# Designing an antibody Fv against a Corallococcus XRE family transcriptional regulator

The target is an XRE family transcriptional regulator from Corallococcus, or possibly one domain of it: MKNPDWLKRAAERSTVEPGMLGNVFGTYQVLEDCTAEALAEELGCTLDTLNLLALCRRPEGDAFIEQVKDICRRFDVTPSALVSVLRRVEVMDALDTDASNGETSRDRGPLLLAAKDRPRDGGRKP

The starting heavy (HC) and light (LC) variable domains, each numbered sequentially, are: VH: EVQLVQSGAEVKKPGESLKISCKGSGYTYISRLGGWVRQMPGKGLEWMGIIYINISKTRYSPSFQGQVTISADKSITTAYLQWSSLKASDTAMYYCARADRSYASIGFDLWGQGTLVTVSS VL: DIVMTQTPLSSPVTLGQPASISCRSSQSLEDLFGNNFLSWLQQRPGQPPRLLIYEASNRDSGVPDRFSGSGAGTDFTLKISRVEAEDVGVYYCMQDLQLPFTFGGGTKVEIK

The two are predicted to dock like this:
Amino acid sequence: MKNPDWLKRAAERSTVEPGMLGNVFGTYQVLEDCTAEALAEELGCTLDTLNLLALCRRPEGDAFIEQVKDICRRFDVTPSALVSVLRRVEVMDALDTDASNGETSRDRGPLLLAAKDRPRDGGRKP
Amino acid sequence: EVQLVQSGAEVKKPGESLKISCKGSGYTYISRLGGWVRQMPGKGLEWMGIIYINISKTRYSPSFQGQVTISADKSITTAYLQWSSLKASDTAMYYCARADRSYASIGFDLWGQGTLVTVSS
Amino acid sequence: DIVMTQTPLSSPVTLGQPASISCRSSQSLEDLFGNNFLSWLQQRPGQPPRLLIYEASNRDSGVPDRFSGSGAGTDFTLKISRVEAEDVGVYYCMQDLQLPFTFGGGTKVEIK
């Protein structure tokens, strides 16, 4: 047994943690009405690898590109597969138009709004 | 087979309301992200807006904001396009489309057959 | 909004000869990872749009290999290597990099 039961439980808990990649995965499954098994298949990985990915911090800020690349290298996932999932959640965030309408630049990745001048926040740390 | 099936053609008078539908069926990998496209007679394609059906969240293209209502019923995987008061200028073909989950881009690889709406006195 | 400009507006082509369609965007369609968010759609007479090419150069399932897409950034091309009668119709480029998504004006391909 390479992945003990605590890993599965931790991955399940990460779905309600906004700063975790598991939250992205849980959101994606609700948006797209798909199982964890289907999501693992879309990422080209095993369910155990999906559970490990869920414990990564959600890529954000100035280091977004490097964070995505590091995760993909570490877990042998193609960047385009992970970007597809991240982009779907980013689309949902862009549709969530609260009164502030554009606060996306502070807390969200810019995949759907790939501008020449990305916001920079040098003080933001994981 | 995987399909988006739209409601039938409509002939209406100015001032009448209308709600047309687009139901998805088939493979479970069909994205719940969809949208509506207008094609006026002899003209090109215009994006009206997009919707995530499962959460009924919508973003309109600026020229259509306030002109139509896009909505959904997730229990039957159906999106809707609605006018409260039709104008003759609403005469057009209306298509729905859904995204594909397998692309990094959104893609919109699945299209409905179209609903012709004719608004005339 | 990203403006998509297609040329030519009409492309009459002899059966069996190549056709080439250009699409230019008002800003780059390349994301931070080098993906180009440009699709090509075909609309045959009386039919709904059909996806041909996604991400600038990838053919959708079931699309004949005589269709190819190329380009990056702001300049994109759709080529049909040998035009067949069934290729008659209007071709649209579309960007899905940012909201609102936008279409080009269309290029009509017809047999002369």
């Amino acid at each position: 047994m390479k992945n003990p039961d605590w890993l599965k439980r931790a991955a399940e808990r990460s779905t309600v943690e906004p700063g975790m990649l598991g939250n992205v995965f849980g959101t994606y499954q609700v948006l797209e009405d798909c199982t964890a098994e289907a999501l693992a298949e879309e990422l080209g990985c095993t369910l155990d690898t999906l559970n490990l990915l869920a414990l990564c911090r959600r890529p954000e800020g100035d280091a977004f590109i490097e964070q995505v690349k590091d995760i993909c290298r570490r877990f042998d996932v193609t960047p385009s597969a992970l970007v597809s999932v991240l982009r779907r959640v980013e689309v949902m965030d862009a549709l969530d138009t609260d009164a502030s309408n554009g606060e996306t630049s502070r807390d969200r990745g810019p995949l759907l709004l790939a501008a020449k001048d990305r916001p920079r926040d040098g003080g933001r740390k994981p | 087979e995987v399909q988006l099936v739209q409601s039938g053609a409509e002939v209406k008078k100015p001032g009448e309301s209308l709600k047309i539908s687009c139901k998805g069926s088939g493979y479970t990998y069909i994205s719940r992200l969809g949208g509506w496209v207008r094609q006026m007679p002899g003209k090109g394609l215009e994006w009206m807006g997009i919707i995530y059906i499962n959460i009924s969240k919508t973003r309109y293209s600026p020229s259509f904001q306030g002109q139509v209502t896009i909505s959904a019923d997730k229990s039957i995987t159906t999106a809707y396009l609605q006018w409260s008061s039709l104008k003759a200028s609403d005469t057009a073909m209306y298509y729905c489309a859904r995204a594909d989950r397998s692309y990094a881009s959104i893609g919109f690889d699945l299209w409905g057959q179209g609903t012709l709406v004719t608004v005339s006195s | 909004d990203i403006v998509m400009t297609q040329t030519p507006l009409s492309s009459p082509v002899t059966l069996g000869q190549p056709a080439s369609i250009s699409c230019r965007s008002s800003q780059s369609l390349e994301d931070l990872f080098g993906n180009n968010f440009l699709s090509w759609l075909q609309q045959r007479p009386g039919q709904p749009p059909r996806l041909l090419i996604y991400e600038a150069s990838n053919r959708d399932s079931g699309v004949p290999d005589r269709f190819s897409g190329s380009g990056a950034g702001t300049d994109f091309t759709l080529k049909i290597s040998r035009v067949e009668a069934e290729d008659v119709g209007v071709y649209y480029c579309m960007q899905d990099l940012q909201l609102p998504f936008t279409f080009g004006g269309g290029t009509k391909v017809e047999i002369k």

Every structure here is computed rather than measured, so read each effect on binding as a prediction.

## Trial 1

The substitutions are HC Asn54Gly and HC Ala104Pro. In the parent, the best design so far, HC Asn54 hydrogen-bonds to the backbone of target Val30 and touches target Leu31, while the HC Ala104 backbone bonds to target Arg87. Introduced into the parent, the pair produces a large loss in predicted binding.

No reliable pose emerges. Glycine cannot make the side-chain bond and proline constrains its loop, so either could be responsible.

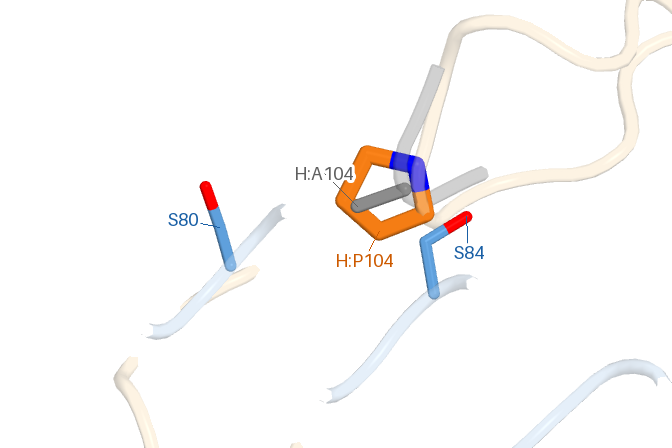
HC Ala104Pro is shown with the old side chain in gray, the new one in orange, and target Ser80 and Ser84 in blue. Throughout, dashed lines are the polar contacts of just the one model drawn; the text counts only contacts that most of the models share.

## Trial 2

LC Phe33Val shrinks a residue lying against target Phe64, Ile65, Val68 and Val83. LC Leu97Asn replaces one that touches target Ala114 and bonds through its backbone to target Arg87. The binder bearing both is predicted to perform like the parent, which stays.

LC Val33 keeps only target Val83, and LC Asn97 makes glancing contact. New salt bridges, from HC Arg101 to target Glu32 and from LC Asp96 to target Arg87, may offset the lost packing.

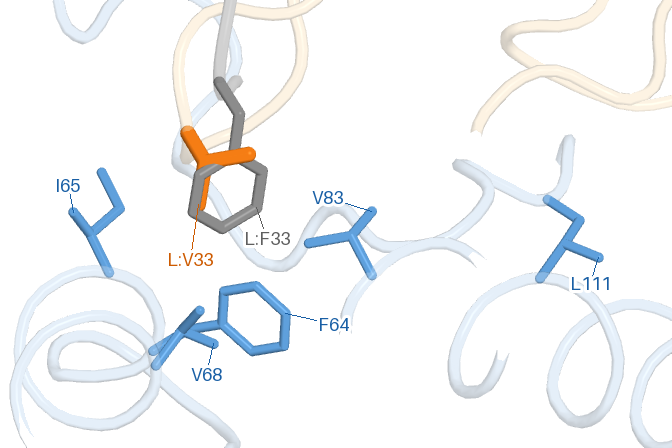
LC Phe33Val appears with target Phe64, Ile65, Val68 and Val83.

## Trial 3

This trial combines HC Ile30Thr, Ile55Lys and Lys57Arg. HC Ile30 grazes target Glu32, HC Ile55 rests on target Leu31 and Met92, and HC Lys57 touches target Leu95 and forms a salt bridge with target Asp96. Following these substitutions, the binder is expected to bind less tightly.

HC Lys55 loses target Leu31, and HC Arg57 lies on target Met92 and Leu95 without the salt bridge. Placing charge on this nonpolar patch is a plausible cost.

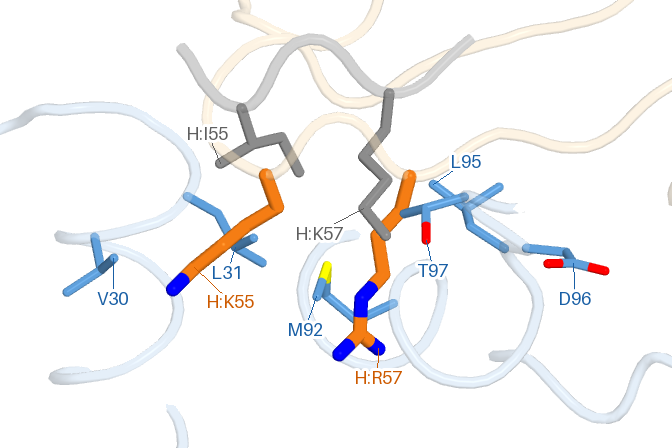
HC Lys57Arg and Ile55Lys appear with target Leu31, Met92, Leu95 and Asp96.

## Trial 4

HC Tyr52Phe comes with HC Ala104Val. The tyrosine sits among target Leu31, Val91, Met92 and Leu95 and hydrogen-bonds to target Glu32; the alanine backbone bonds to target Arg87. The pair likely favors complex formation, and this variant becomes the parent.

HC Phe52 gives up the hydrogen bond, keeps the nonpolar contacts and reaches target Arg88, which HC Ser31 and Leu33 now also engage. HC Val104 meets target Ser80. A ring without a hydroxyl may suit this largely hydrophobic site, though the valine could contribute too.

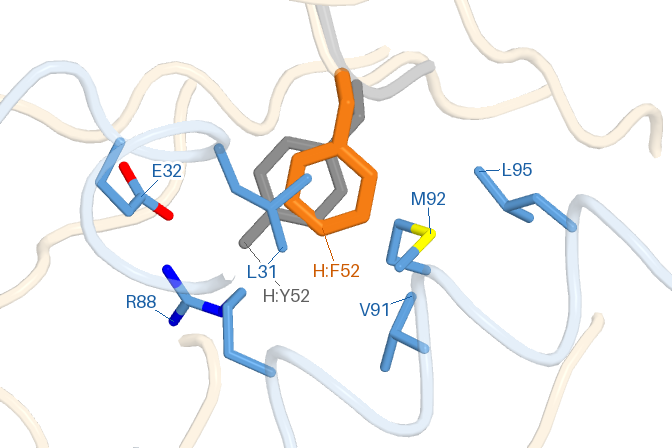
HC Tyr52Phe appears with target Leu31, Glu32, Arg88, Val91, Met92 and Leu95.

## Trial 5

HC Arg101Asn replaces a residue that pairs with target Glu42 and bonds to the backbone of target Glu32. LC Leu32Tyr replaces one touching target Ile65. For this pair, the model expects binding to fall sharply.

HC Asn101 bonds to target Tyr28, but the salt bridge disappears, as do the bonds from HC Ser31 and Arg32 to target Glu32. LC Tyr32 adds contacts along target Ala114 to Lys116. These apparently cannot make up for a looser hold on the acidic patch.

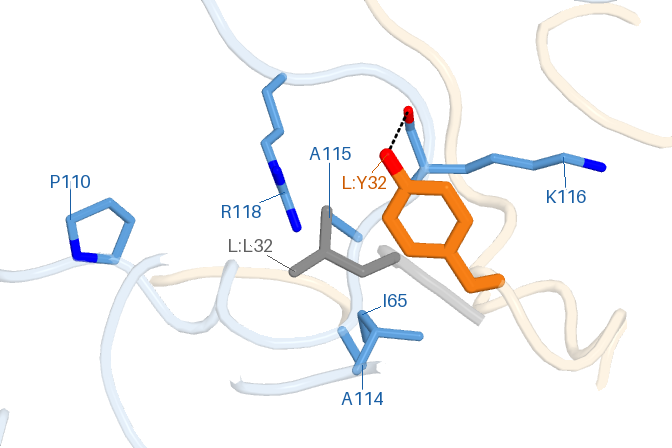
LC Leu32Tyr appears with target Ile65, Ala114, Ala115 and Lys116.

## Trial 6

HC Asn54Gly now accompanies LC Phe37Tyr. The asparagine bonds to the backbone of target Val30, and the phenylalanine lies against target Arg87. Introduced into the parent, they produce a large loss in computed binding.

The model cannot place this binder with confidence. Glycine at HC 54 is shared with trial 1, which casts suspicion on it without clearing the tyrosine.

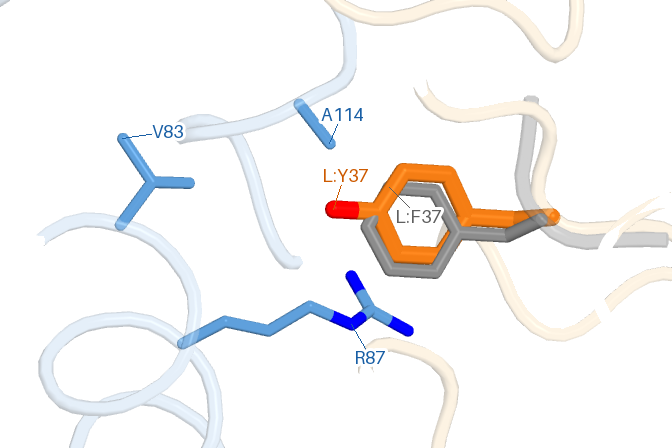
LC Phe37Tyr appears with target Val83, Arg87 and Ala114.

## Trial 7

HC Asp100Trp and LC Asp96Tyr exchange acids for aromatics. HC Asp100 brushes target Arg88, and the LC Asp96 backbone bonds to target Arg87. The binder bearing both is predicted to underperform the parent by a wide margin.

There is no dependable structure to inspect. Removing negative charge near the target arginines could hurt, as could the added bulk.

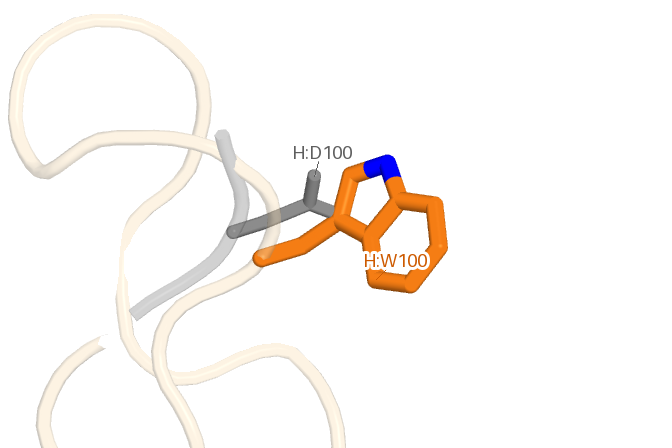
HC Asp100Trp is shown with no target residue near enough to draw.

## Trial 8

The substitutions are LC Phe37Leu and Leu97Phe. Both old residues engage target Arg87, the first by packing and the second through its backbone; LC Leu97 also touches target Ala114. Following this exchange, the binder is expected to bind more tightly, and it becomes the parent.

LC Leu37 retains target Arg87, LC Phe97 rests on target Ala115, and LC Leu32 gains target Phe64. Redistributing nonpolar bulk may seat the LC better, but the two effects cannot be separated.

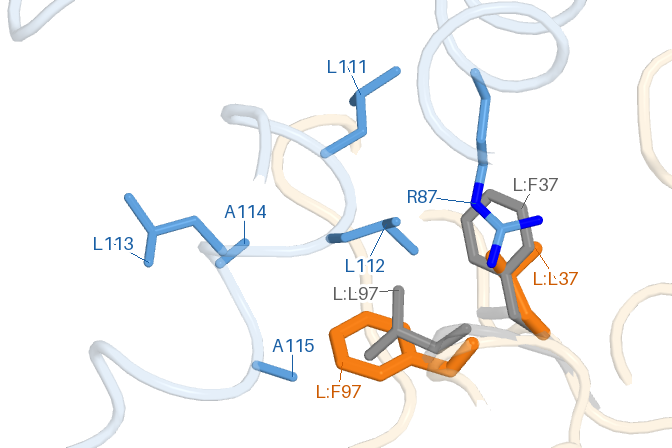
LC Leu97Phe and Phe37Leu appear with target Arg87 and Leu111 through Ala115.

## Trial 9

HC Arg32Lys and Lys57Arg both preserve charge. HC Arg32 contacts target Glu32 and forms a salt bridge with target Asp33; HC Lys57 touches target Leu95 and pairs with target Asp96. The combination likely disfavors complex formation.

HC Lys32 loses target Asp33, and HC Arg59 loses a salt bridge to target Asp98. HC Arg57 keeps its bridge this time, so losing that bond cannot explain both setbacks involving it. Arginine's reach at HC 32 may matter beyond its charge.

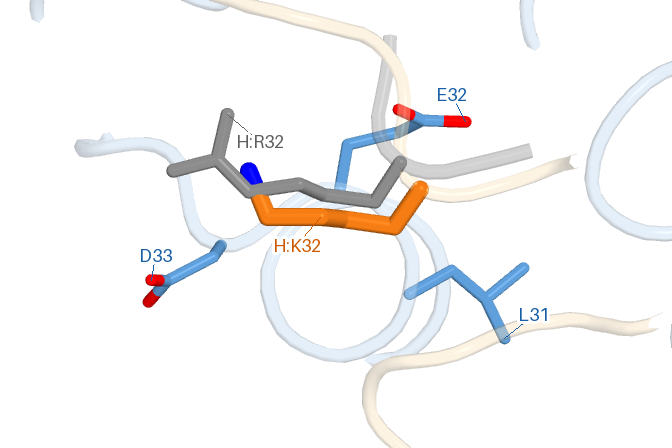
HC Arg32Lys appears with target Leu31, Glu32 and Asp33.

## Trial 10

This trial makes HC Tyr29Leu, Ser102Gly and Tyr103Thr. The first two positions have no consistent target contact, and HC Tyr103 only skims target Ser84. For this set, the model expects binding to rise, and all three carry forward.

The new residues hardly touch the target, but the pose shifts. HC Arg59 bonds to the backbone of target Ala94 and HC Arg101 settles against target Glu32, while some packing elsewhere is lost. The contacts offer no clear explanation; altered loop shape is one possibility.

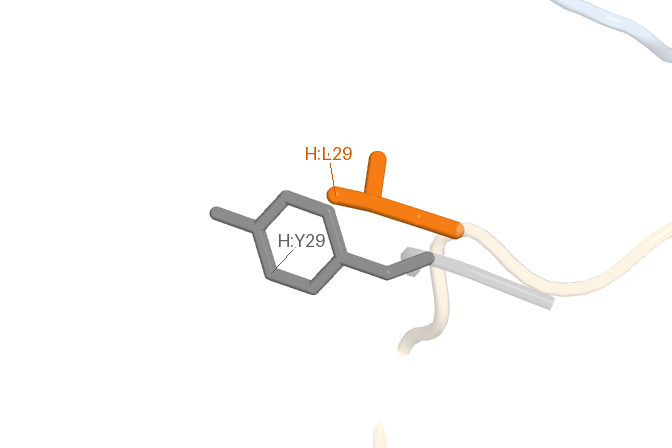
HC Tyr29Leu is shown with no target residue within drawing range.

## Trial 11

HC Thr58Leu joins LC Asp96Tyr. The threonine grazes target Leu95, and the aspartate backbone bonds to target Arg87. Introduced into the parent, the pair produces a steep loss in modelled binding.

The pose is unresolved. Trial 7 also contains LC Asp96Tyr, suggesting that a small acid suits the neighborhood of target Arg87 better than a large ring does.

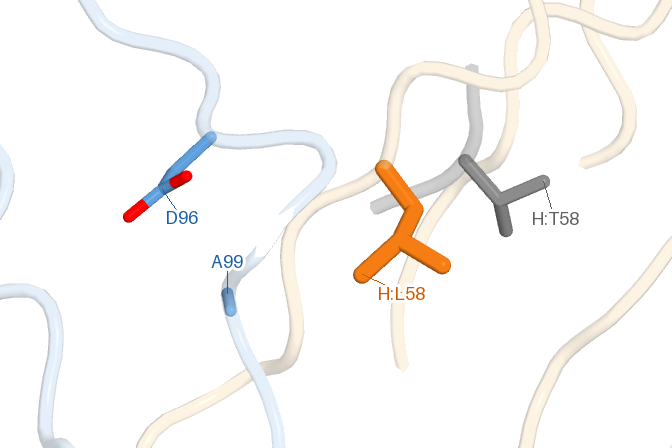
HC Thr58Leu appears with target Asp96 and Ala99.

## Trial 12

HC Ser31Arg and Leu33Trp enlarge two side chains. The serine hydrogen-bonds to target Glu32 and Arg88, and the leucine leans on that same arginine. The binder bearing both is predicted to fall far short of the parent.

No trustworthy pose results. Crowding is a reasonable guess, perhaps with repulsion between HC Arg31 and target Arg88.

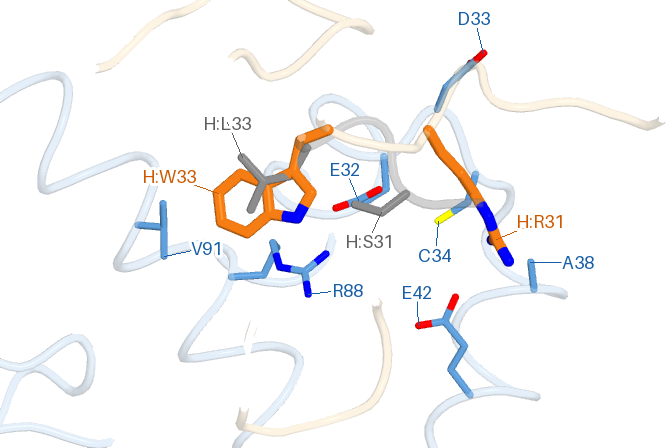
HC Ser31Arg and Leu33Trp, laid onto the parent's pose, appear with target Glu32, Asp33, Glu42, Arg88 and Val91.

## Trial 13

HC Ile55Tyr comes with the reversion LC Phe97Leu. The isoleucine touches target Leu31; the phenylalanine lies against target Arg118 and bonds through its backbone to target Arg87. Following these substitutions, the binder is expected to bind far less tightly.

HC Tyr55 adds contacts with target Thr27, Val30 and Met92, yet HC Ser31 loses its bond to target Arg88 and HC Arg32 switches its salt bridge from target Asp33 to Glu32. LC Leu97 loses target Arg118. Either the disturbed polar network or the missing LC ring could account for the drop.

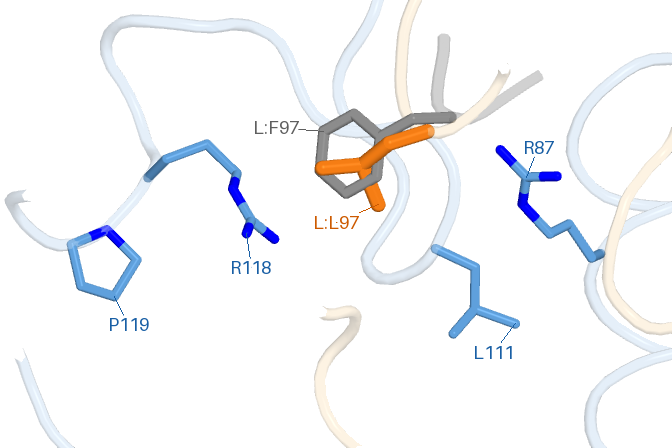
LC Phe97Leu appears with target Arg87, Leu111, Arg118 and Pro119.

## Trial 14

HC Phe52Tyr restores a hydroxyl to the ring lying among target Leu31, Arg88, Val91, Met92 and Leu95. HC Thr103Gly removes a side chain at a position skimming target Ser84. Together they likely disfavor complex formation strongly.

HC Tyr52 bonds to the backbone of target Arg88 but loses target Leu95, and the HC Gly103 backbone bonds to target Ser84. HC Leu33 and LC Leu37 come off their target arginines. As in trial 4, phenylalanine appears the better fit, although glycine's flexibility may also cost something.

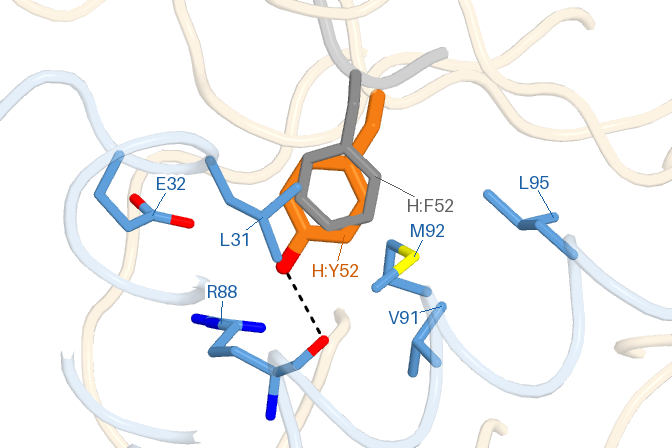
HC Phe52Tyr appears with target Leu31, Arg88, Val91, Met92 and Leu95.

## Trial 15

HC Asn54Leu and Thr103Leu replace polar residues, the first bonded to the backbone of target Val30 and the second brushing target Ser84. For this pair, the model expects binding to fall.

HC Leu54 trades the hydrogen bond for contact with the charged target Asp33, while HC Leu103 stays peripheral. Every variant lacking HC Asn54 fares worse than its parent, which suggests that its amide matters.

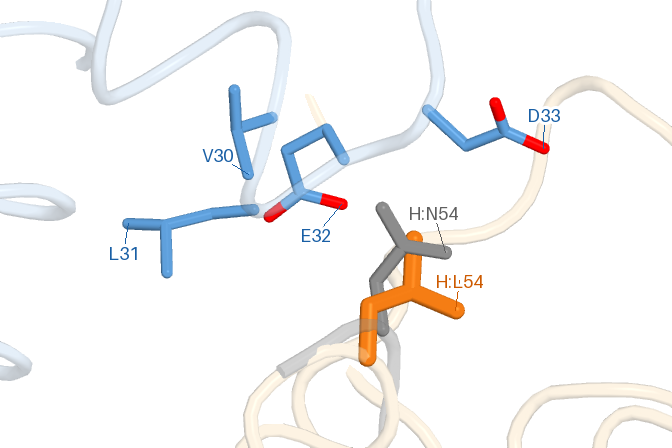
HC Asn54Leu appears with target Val30, Leu31, Glu32 and Asp33.

## Trial 16

HC Phe52Val and LC Phe97Asp replace two rings. The HC ring spans target Leu31, Arg88, Val91, Met92 and Leu95, and the LC residue engages target Arg87 and Arg118. Introduced into the parent, they produce a large loss in predicted binding.

The pose shifts, HC Val52 reaches only target Leu31 and Leu95, and LC Asp97 scarcely meets the target. Valine is probably too small to cover the patch, though the lost LC contacts may add to the damage.

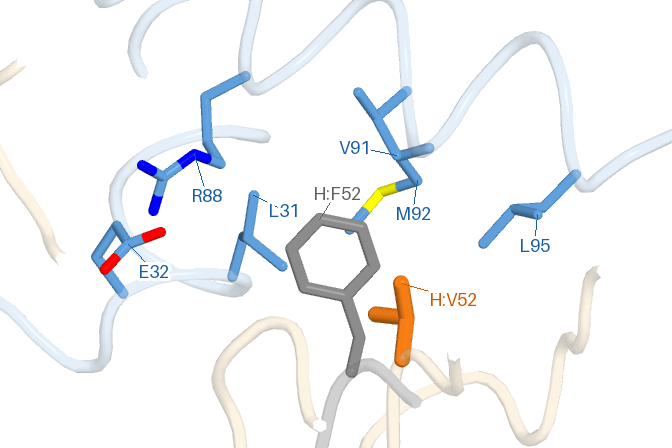
HC Phe52Val appears with target Leu31, Arg88, Val91, Met92 and Leu95.

## Trial 17

The substitutions are HC Ala99Asp, LC Leu37Tyr and LC Gln98Met. The alanine grazes target Arg88, the leucine rests on target Arg87, and the glutamine brushes target Leu111. The binder bearing all three is predicted to underperform the parent greatly.

HC Asp99 forms a salt bridge with target Arg88, LC Tyr37 keeps target Arg87, and LC Met98 touches target Pro110. However, HC Ser31 loses its bonds to target Glu32 and Arg88, so the new acid may compete with an existing network. Tyrosine at LC 37, shared with trial 6, is another suspect.

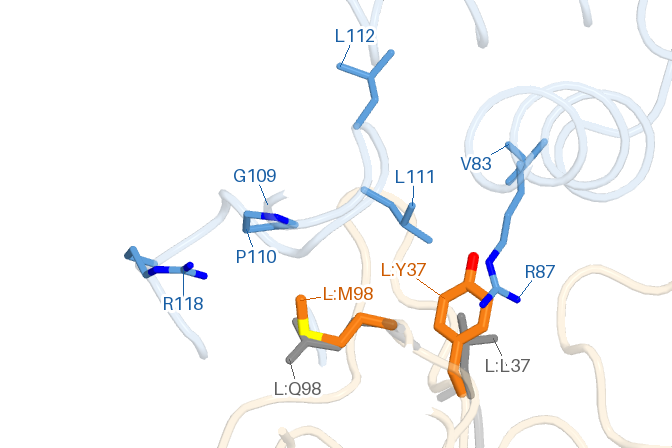
LC Gln98Met and Leu37Tyr appear with target Arg87, Pro110 and Leu111.

## The resulting design

The best design comes from trial 10 and is predicted to bind far better than the start, with a confidently modelled interface. It carries HC Tyr29Leu, Tyr52Phe, Ser102Gly, Tyr103Thr and Ala104Val, with LC Phe37Leu and Leu97Phe.

Its sequences are: VH: EVQLVQSGAEVKKPGESLKISCKGSGYTLISRLGGWVRQMPGKGLEWMGIIFINISKTRYSPSFQGQVTISADKSITTAYLQWSSLKASDTAMYYCARADRGTVSIGFDLWGQGTLVTVSS VL: DIVMTQTPLSSPVTLGQPASISCRSSQSLEDLFGNNLLSWLQQRPGQPPRLLIYEASNRDSGVPDRFSGSGAGTDFTLKISRVEAEDVGVYYCMQDFQLPFTFGGGTKVEIK

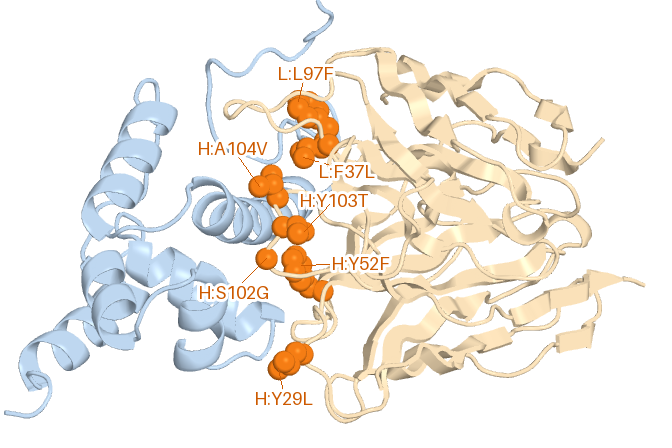
The whole complex shows the target in pale blue, the binder in pale orange, and side chains differing from the start as orange spheres.

## What this target wants from a binder

Because no substitution is tested alone, preferences at single positions are inferences. The predictions favor a nonpolar ring at HC 52, covering target Leu31, Val91, Met92 and Leu95, with isoleucine beside it at HC 55. Around this core they favor HC Arg32, Arg101 and Lys57, paired respectively with target Asp33, Glu42 and Asp96. Small polar residues complete the network: HC Ser31 links target Glu32 and Arg88, and HC Asn54 holds the backbone of target Val30.

Near target Arg87, the predictions favor nonpolar HC Val104, LC Leu37 and LC Phe97 alongside acidic LC Asp96. LC Leu32 and Phe33 cover the patch around target Ile65, although valine at LC 33 is tolerated in one pairing. Smaller residues at HC 29, 102 and 103 are favored as a group despite little direct contact.

The predictions argue against replacing HC Asn54, shrinking or hydroxylating HC Phe52, and exchanging the basic residues that form the salt bridges, even for the same charge. They also disfavor variants with tyrosine at LC 37 or 96, or added bulk at HC 31 and 33. Above all, they favor preserving the network around target Glu32 and Arg88 over collecting new contacts at its expense.